# Changes to a nanobody against a DUF2141 domain-containing protein

The target is a DUF2141 domain-containing protein from *Putridiphycobacter roseus*.

Target sequence: MSLSFGQLKGEIATDKRPLLQPFDFEIVGSKNAILVFNITVNEKGDVVTCELDKMATTGYSTPNMVKGKNKIKAELKFVADTMYPQFHRGTVTITVQKAD

Starting nanobody, numbered sequentially along the chain: QVQLQESGGGLVQAGGSLTLSCAVSGLTLSKYVMGWFRQAPGKEREFVAAILWASGSPYYTDSVKGRFTISRDNAKNTVFLQMNSLKPEDTAVYYCAALLKGVGRTITDPADYNYWGQGTQVTVSS

Predicted complex (target, then binder):
């Protein structure tokens, strides 16, 4: 883990909730973009809501948004613990690099 | 001075059981995740189990679920790994490790762990 704390913000970051498995905050897509998603994580560590923040996002495209959202829902997992809120909020920033 | 000291390794027949212990000093364990990793000859160190100290919530790699139990004793600052139904493929050096909780830290990634014990050998004969 080199520089990941800027990619996770909000209550999840304030509470220092660990990841269960590695997650790559960078994807390859149709154009360069910085996608910001508002997420809610349950006490089991699963992302249960994931919505693009259009105000914070740059370089939006529907294909990039769908790719980023699907990756978050499929792969982003946090440690489960009853010490965390049932609706644990934060943001996830995905960097999209345009393919060569 | 931080010390993690494993004990309880040894030789056991397949189907047998062992309990590993890790005594921890020099840390405020409520800020940590404690983990067990193992390394067989010629292989990379791999995640076995972890426990969030504050809550006692455990996590296991798939190959040990139902056979291994991680636990801790708050009063003794000690982490345990109860290993049942042992198989020859469980043969490895087992390491205790401590991860300071932080943003983006991953409990299954050995690179994210701050402190390591010296290891204890577990050998399971067929």
């Amino acid at each position: 883990m080199s520089l990941s704390f800027g990619q996770l913000k909000g209550e999840i970051a304030t509470d220092k909730r660990p990841l269960l498995q590695p997650f790559d905050f960078e994807i390859v897509g149709s154009k360069n973009a910085i996608l910001v998603f508002n997420i809610t994580v349950n006490e089991k560590g699963d992302v249960v809501t994931c919505e693009l923040d259009k105000m914070a996002t740059t370089g939006y495209s529907t294909p990039n948004m769908v790719k980023g959202k699907n990756k978050i829902k499929a792969e982003l997992k946090f440690v489960a613990d009853t010490m965390y809120p049932q609706f644990h909020r934060g943001t996830v920033t995905i960097t999209v690099q345009k393919a060569d | 001075q931080v010390q993690l000291q494993e004990s309880g390794g040894g030789l056991v027949q397949a189907g047998g059981s062992l309990t590993l212990s890790c005594a921890v000093s020099g840390l405020t364990l409520s800020k940590y995740v404690m983990g067990w990793f193992r390394q067989a000859p010629g292989k990379e160190r791999e995640f076995v189990a972890a426990i969030l100290w504050a809550s006692g919530s455990p996590y296991y790699t798939d190959s040990v679920k139902g056979r291994f139990t991680i636990s801790r004793d708050n009063a003794k600052n000690t982490v345990f790994l109860q290993m049942n139904s042992l198989k020859p493929e469980d043969t490895a050096v087992y390491y205790c490790a401590a991860l300071l909780k932080g943003v983006g830290r991953t409990i299954t990634d050995p690179a994210d762990y701050n402190y390591w014990g010296q290891g204890t050998q577990v050998t399971v004969s067929s």

All structures and effects on binding described here are computed predictions, with no laboratory measurement behind them.

## Y59G + R105W

Incorporating Y59G + R105W is predicted to reduce affinity sharply. In the starting design, our first baseline, CDR2 residue Y59 lies against target L20, V79 and A80 and hydrogen-bonds to the A80 backbone. R105, in CDR3, pairs its backbone with that of target L19. Glycine removes the ring and hydroxyl at 59, while tryptophan adds rigid bulk at 105. The variant has no reliable bound structure, so the responsible change is unclear.

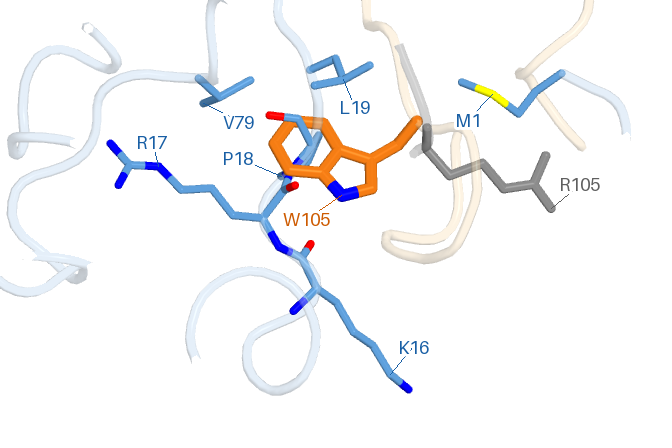
R105W overlaid on the earlier design's pose near target K16, P18 and L19, with the old side chain gray, the new one orange and target residues blue. Only one of the repeated predictions is pictured each time, with dashes for its possible hydrogen bonds; the discussion ignores those that don't recur across predictions.

## L52Y + T108I + D112Y

This step evaluates L52Y + T108I + D112Y, which is predicted to bind far more weakly than the baseline. Binder L52 rests on target V79, T108 hydrogen-bonds to the backbone of target L20, and D112 makes no lasting contact. The variant cannot be placed with confidence, but tyrosine may crowd position 52, and isoleucine lacks threonine's hydrogen-bonding hydroxyl.

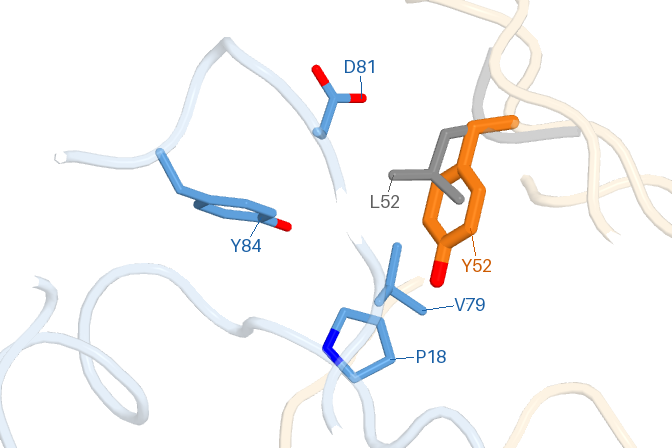
L52Y beside target V79, D81 and Y84.

## G104E + R105S + I107L

With G104E + R105S + I107L, predicted affinity falls steeply. Binder G104 grazes target L8 and L19, and both R105 and I107 form backbone hydrogen bonds with that L19. I107 also sits against target P18, L20 and V79. No dependable pose emerges for the variant. Losing a flexible glycine or a β-branched isoleucine could disturb the backbone pairing.

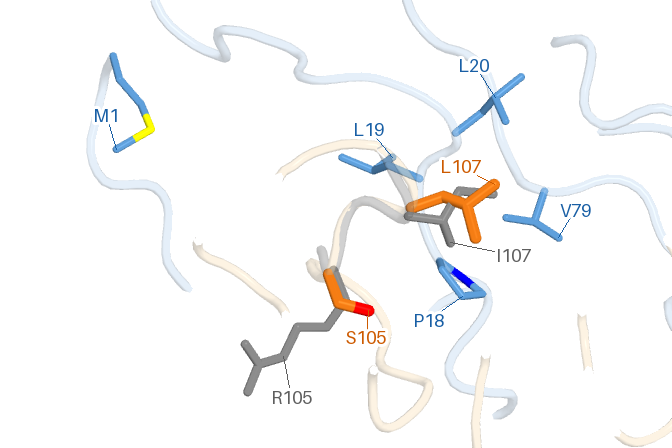
I107L and R105S near target P18, L19, L20 and V79.

## L52H + Y59L + T108I

Against the baseline, L52H + Y59L + T108I is predicted to leave a much poorer binder. Histidine brings polarity where L52 meets target V79, leucine removes the ring lying on target L20, V79 and A80, and isoleucine may forfeit the bond to the target L20 backbone. These explanations rest on the old contacts, since the variant's placement is uncertain.

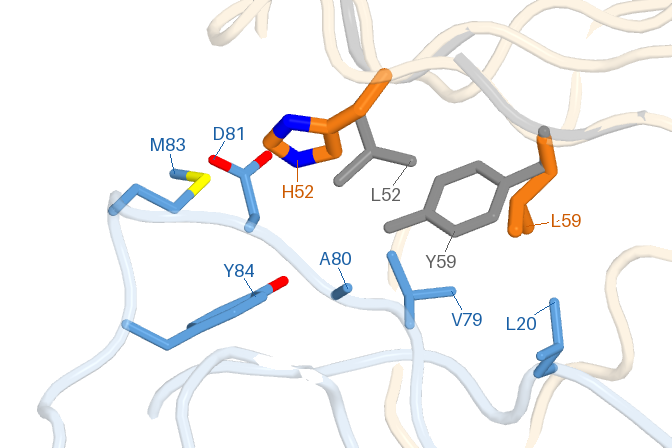
Y59L and L52H overlaid on the earlier design's pose, near target L20, V79 and A80.

## V103P + T106V

The V103P + T106V variant is modelled as a stronger binder and becomes the baseline. Binder V103 contacts target F5, L8 and A13, whereas proline contacts target A13 and K16. At 106, valine keeps threonine's partners, target L19, Q21 and P22. Replacing a hydroxyl with a methyl in the same shape plausibly suits this largely nonpolar patch, although either change could supply the gain.

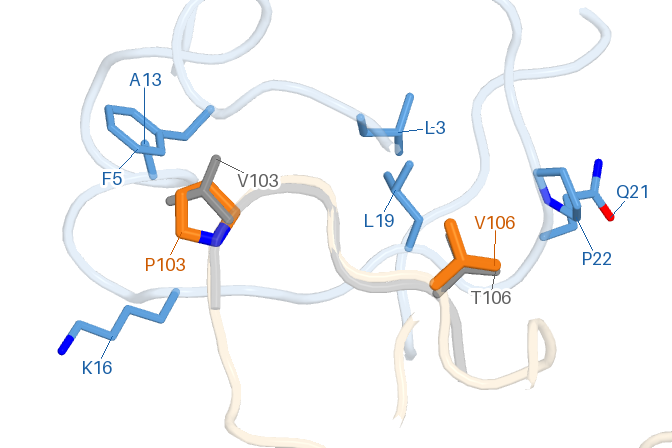
V103P and T106V with target F5, A13, K16, L19, Q21 and P22.

## A54N + D112L

Incorporating A54N + D112L is expected to reduce affinity. Binder residue 54 only brushes target M83 as either alanine or asparagine, and neither side chain at 112 steadily engages the target. The contacts do not explain the loss.

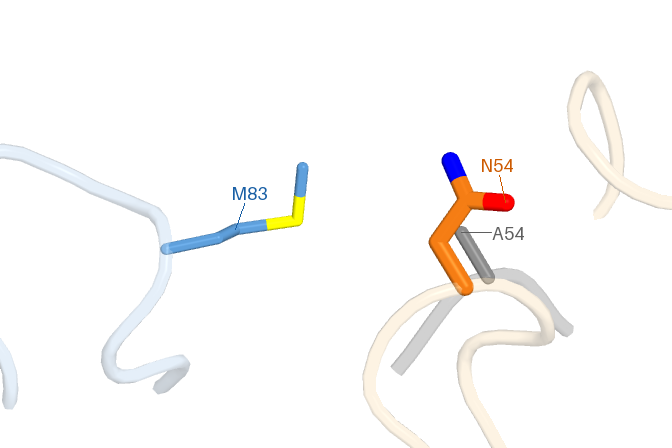
A54N beside target M83.

## G102D + P103Y

This step tests G102D + P103Y, and modelled binding is far weaker than the baseline's. Binder D102 skims target K16, R17 and P18 just as glycine does, forming no salt bridge despite the nearby positive charges. Y103 keeps target A13 but loses K16. The ring may be too large here, or the loop may need glycine's flexibility at 102.

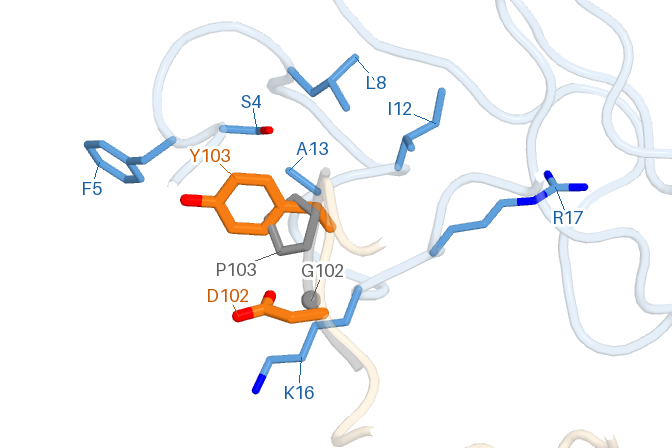
P103Y and G102D near target F5, A13, K16 and R17.

## L52P + S57G

With L52P + S57G, computed affinity drops sharply. In the baseline, L52 leans on target V79 and D81, and S57 hydrogen-bonds to that aspartate. Afterwards, P52 only grazes target V79, G57 only grazes target A80, and binder Y59 loses its packing against A80. Removing the leucine side chain and serine hydroxyl appears to loosen CDR2's hold on this target loop.

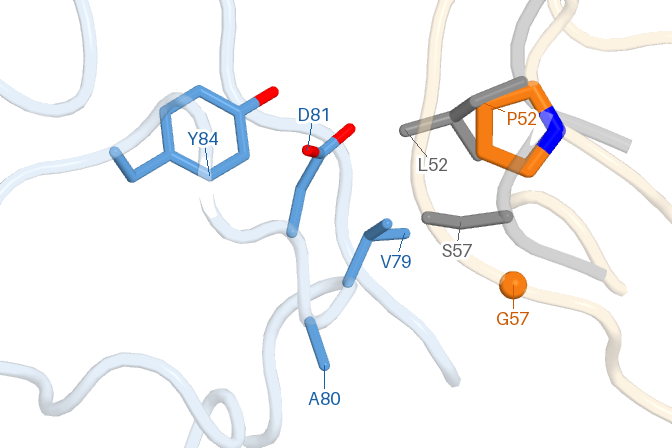
L52P and S57G with target V79, A80 and D81.

## K101L + D112N

K101L + D112N is predicted to make a better binder than the baseline, and both changes carry forward. Leucine at 101 rests on target P18, as lysine does, while binder residue 112 still has no steady partner. Leucine may help by covering the proline without bringing a positive charge near target K16 and R17. An indirect contribution from D112N remains possible.

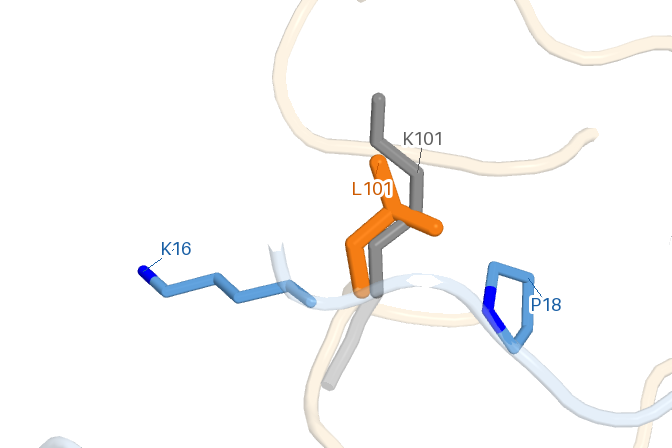
K101L beside target K16 and P18.

## K31D + Y59V + P103V

The K31D + Y59V + P103V variant is a stronger binder in the prediction and becomes the baseline. Residue 31, in CDR1, has no stable target contact before or after. Binder Y59 by now only brushes target L20, and valine lightly touches L20 and V79. Restoring V103 retains target F5 and A13, both contacted by proline in the preceding baseline, but gives up K16. Binder S57 gains packing against target D81, so a smaller residue at 59 may let CDR2 settle closer, though no change is isolated.

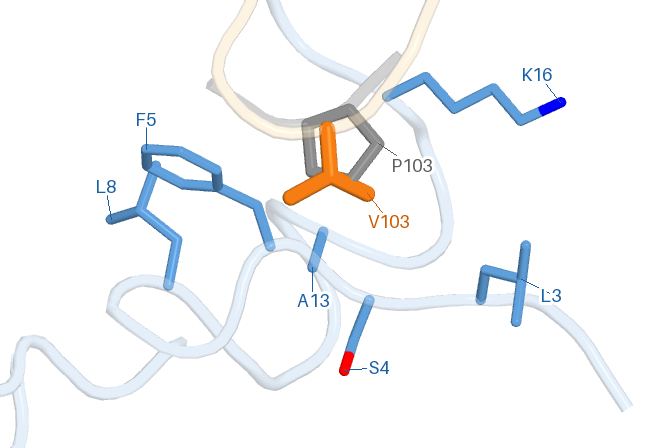
P103V among target F5, L8, A13 and K16.

## V59F + V103Q

Incorporating V59F + V103Q is predicted to lower affinity greatly. Binder F59 lies more fully against target V79 and reaches A80, while Q103 keeps target A13 but loses F5. A polar amide is probably a poor substitute for valine beside that aromatic ring, and the extra contact at 59 does not rescue the pair.

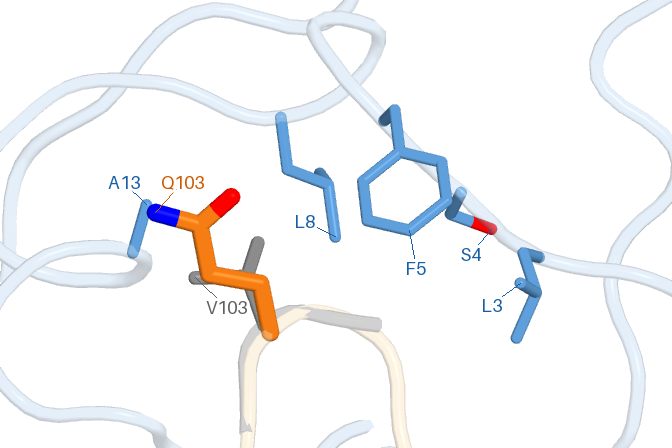
V103Q near target F5, L8 and A13.

## L52I + V103F

This step evaluates L52I + V103F, which is expected to bind much more weakly than the baseline. Binder I52 retains target V79 and adds D81. F103 meets target G6, L8 and A13 but no longer F5. The larger side chain may fit this patch badly, although altered branching at 52 could also carry a cost.

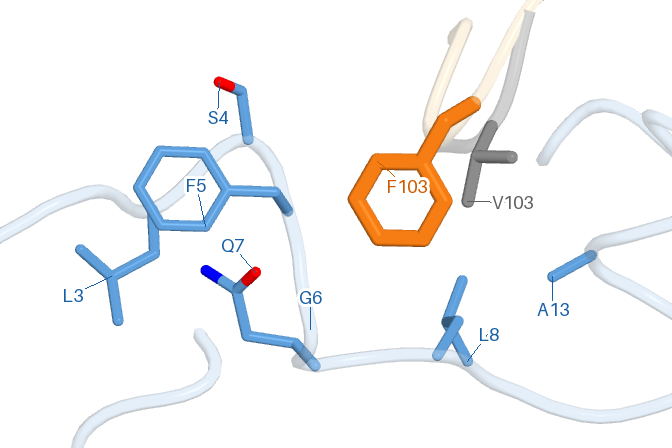
V103F with target F5, G6, L8 and A13.

## L101F + G102N + G104P

With L101F + G102N + G104P, modelled affinity falls a long way. Baseline L101 lies on target K16 and P18, G102 grazes target K16, and G104 skims target F5, L8 and L19. The variant yields no trustworthy pose. Replacing both glycines, one with rigid proline, may keep CDR3 from adopting its bound shape.

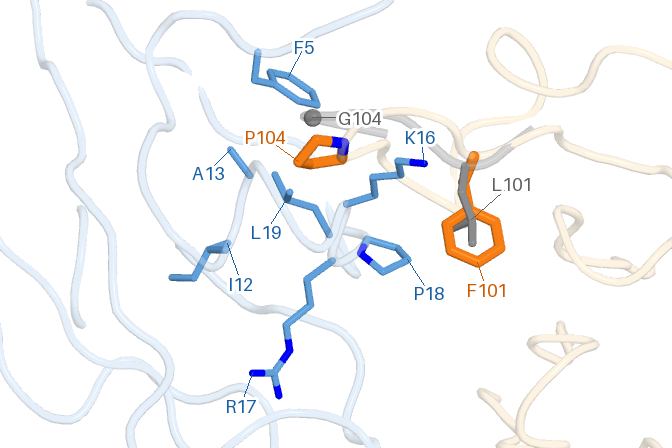
G104P and L101F near target F5, K16, P18 and L19.

## L101R + R105V + I107R

Against the baseline, L101R + R105V + I107R is predicted to give a far poorer binder. Its placement is unresolved, leaving only the old contacts as a guide. Arginine at 101 would bring positive charge toward target K16, and at 107 would put a charge against nonpolar target P18, L20 and V79. Valine at 105 could in principle keep the backbone bond to target L19.

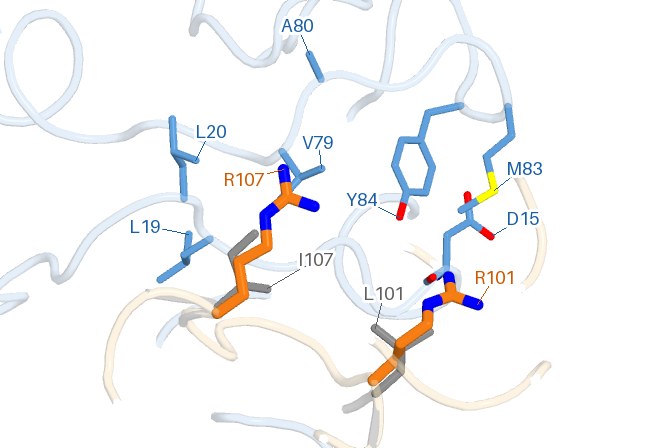
I107R and L101R overlaid on the earlier design's pose, with target D15, L19, L20 and V79.

## S57G + G104R

The S57G + G104R variant is computed to be a weaker binder than the baseline. Binder R104 gains a hydrogen bond to target Q7 and contacts target L8 and F25, while binder L52 picks up target D81 and Y84. G57, however, loses serine's hydrogen bond and close packing with target D81. That loss, or strain from replacing G104, may outweigh the added contacts.

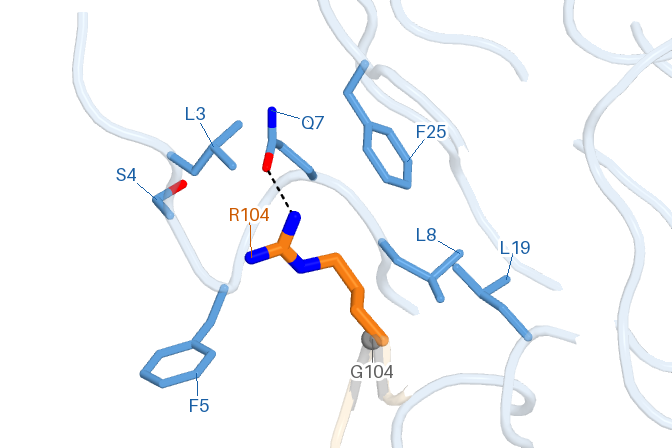
G104R among target Q7, L8 and F25.

## L101K + V103P + V106T

Incorporating L101K + V103P + V106T is expected to reduce affinity. Binder K101 loses target P18 and only brushes K16, P103 keeps target A13 without F5, and T106 retains target L19, Q21 and P22. This step reverses parts of earlier gains, and the result is consistent with a preference for aliphatic side chains along CDR3.

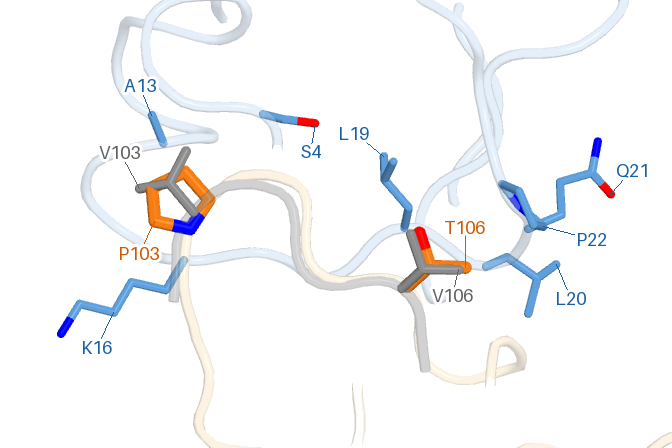
V106T and V103P with target A13, K16, L19, Q21 and P22.

## V59F + L101F

This step tests V59F + L101F, and predicted binding is far weaker than the baseline's. Binder F59 covers target L20, V79 and A80, while F101 keeps target P18 but loses K16. Elsewhere, binder V103 gains target L8, and S57 loses its packing against target D81. The rings may shift the binder away from a better fit.

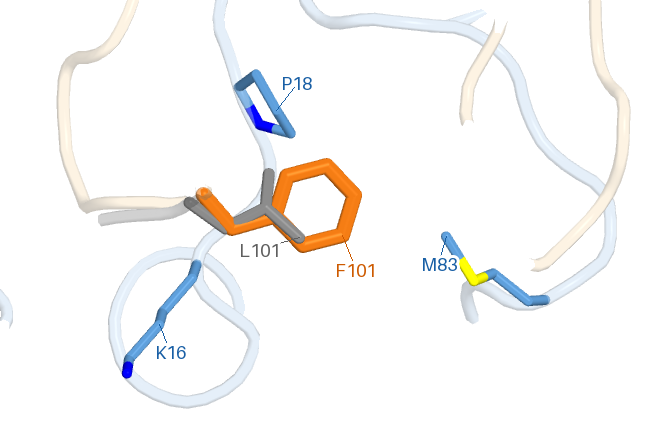
L101F beside target K16, P18 and M83.

## L101Y + G102D

With L101Y + G102D, predicted affinity falls. Binder Y101 keeps target K16 and P18 and hydrogen-bonds to target Y84, while D102 only skims target K16, R17 and P18. Binder V103 gains target L8 and I12 and a backbone hydrogen bond with K16, but leaves F5. Binder S57 also stops packing against target D81. The contacts lost may matter more than those gained.

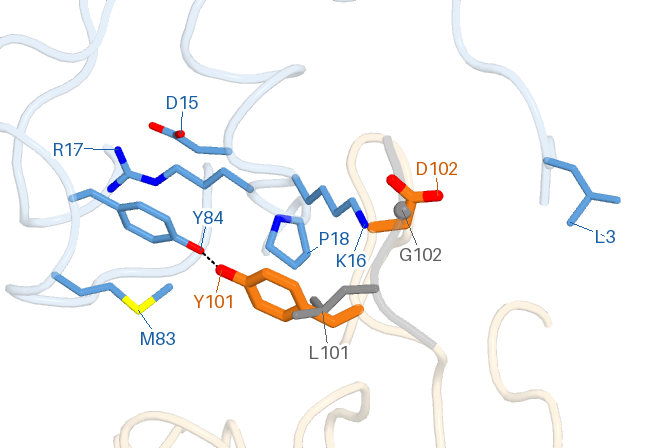
L101Y and G102D near target K16, R17, P18 and Y84.

## S55K + L101A + G104N

Against the baseline, S55K + L101A + G104N is predicted to leave a much poorer binder. Binder S55 hydrogen-bonds to target D81 and rests on M83, where lysine may be too long. Alanine at 101 offers little surface to target K16 and P18, and asparagine at 104 may restrict the loop. Without a reliable pose, these remain inferences.

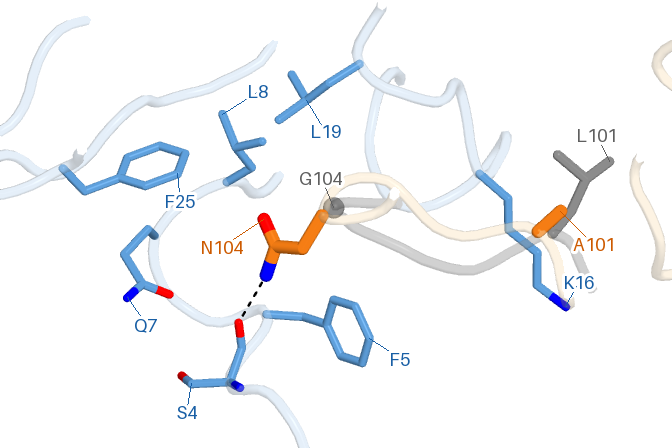
G104N and L101A with target F5, L8, K16 and L19.

## The resulting design

The best design overall carries K31D + Y59V + K101L + T106V + D112N, with position 103 back at its original valine. It is predicted to bind far better than the start, and its interface is modelled with confidence.

Final sequence: QVQLQESGGGLVQAGGSLTLSCAVSGLTLSDYVMGWFRQAPGKEREFVAAILWASGSPVYTDSVKGRFTISRDNAKNTVFLQMNSLKPEDTAVYYCAALLLGVGRVITDPANYNYWGQGTQVTVSS

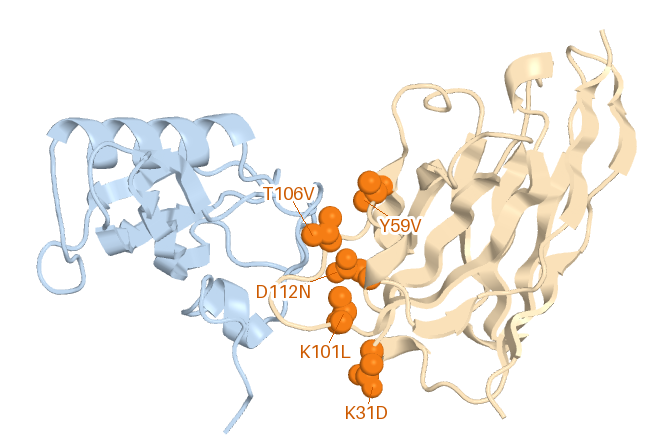
The whole final complex, with the target pale blue, the binder pale orange and side chains that differ from the start as orange spheres.

## What this target wants from a binder

The predictions favor a CDR3 that pairs with the target backbone and surrounds that pairing with aliphatic side chains. Binder R105 and I107 form backbone hydrogen bonds with target L19, and T108 bonds to the backbone of target L20. The favored packing puts leucine at 101 on target K16 and P18, valine at 103 on target F5 and A13, valine at 106 on target L19, Q21 and P22, and isoleucine at 107 on target P18, L20 and V79.

In CDR2, they favor leucine at 52 against target V79 and small hydrogen-bonding serines at 55 and 57 for target D81. Valine suffices at 59.

Every step combines changes, so individual preferences are inferred. The predictions argue against replacing binder G102 or G104, putting aromatic or charged residues at 101, using large or polar residues at 103, placing phenylalanine at 59, or removing the hydroxyls at 55, 57 and 108. Variants that add contacts while loosening those with target F5 or D81 are repeatedly predicted to bind more weakly.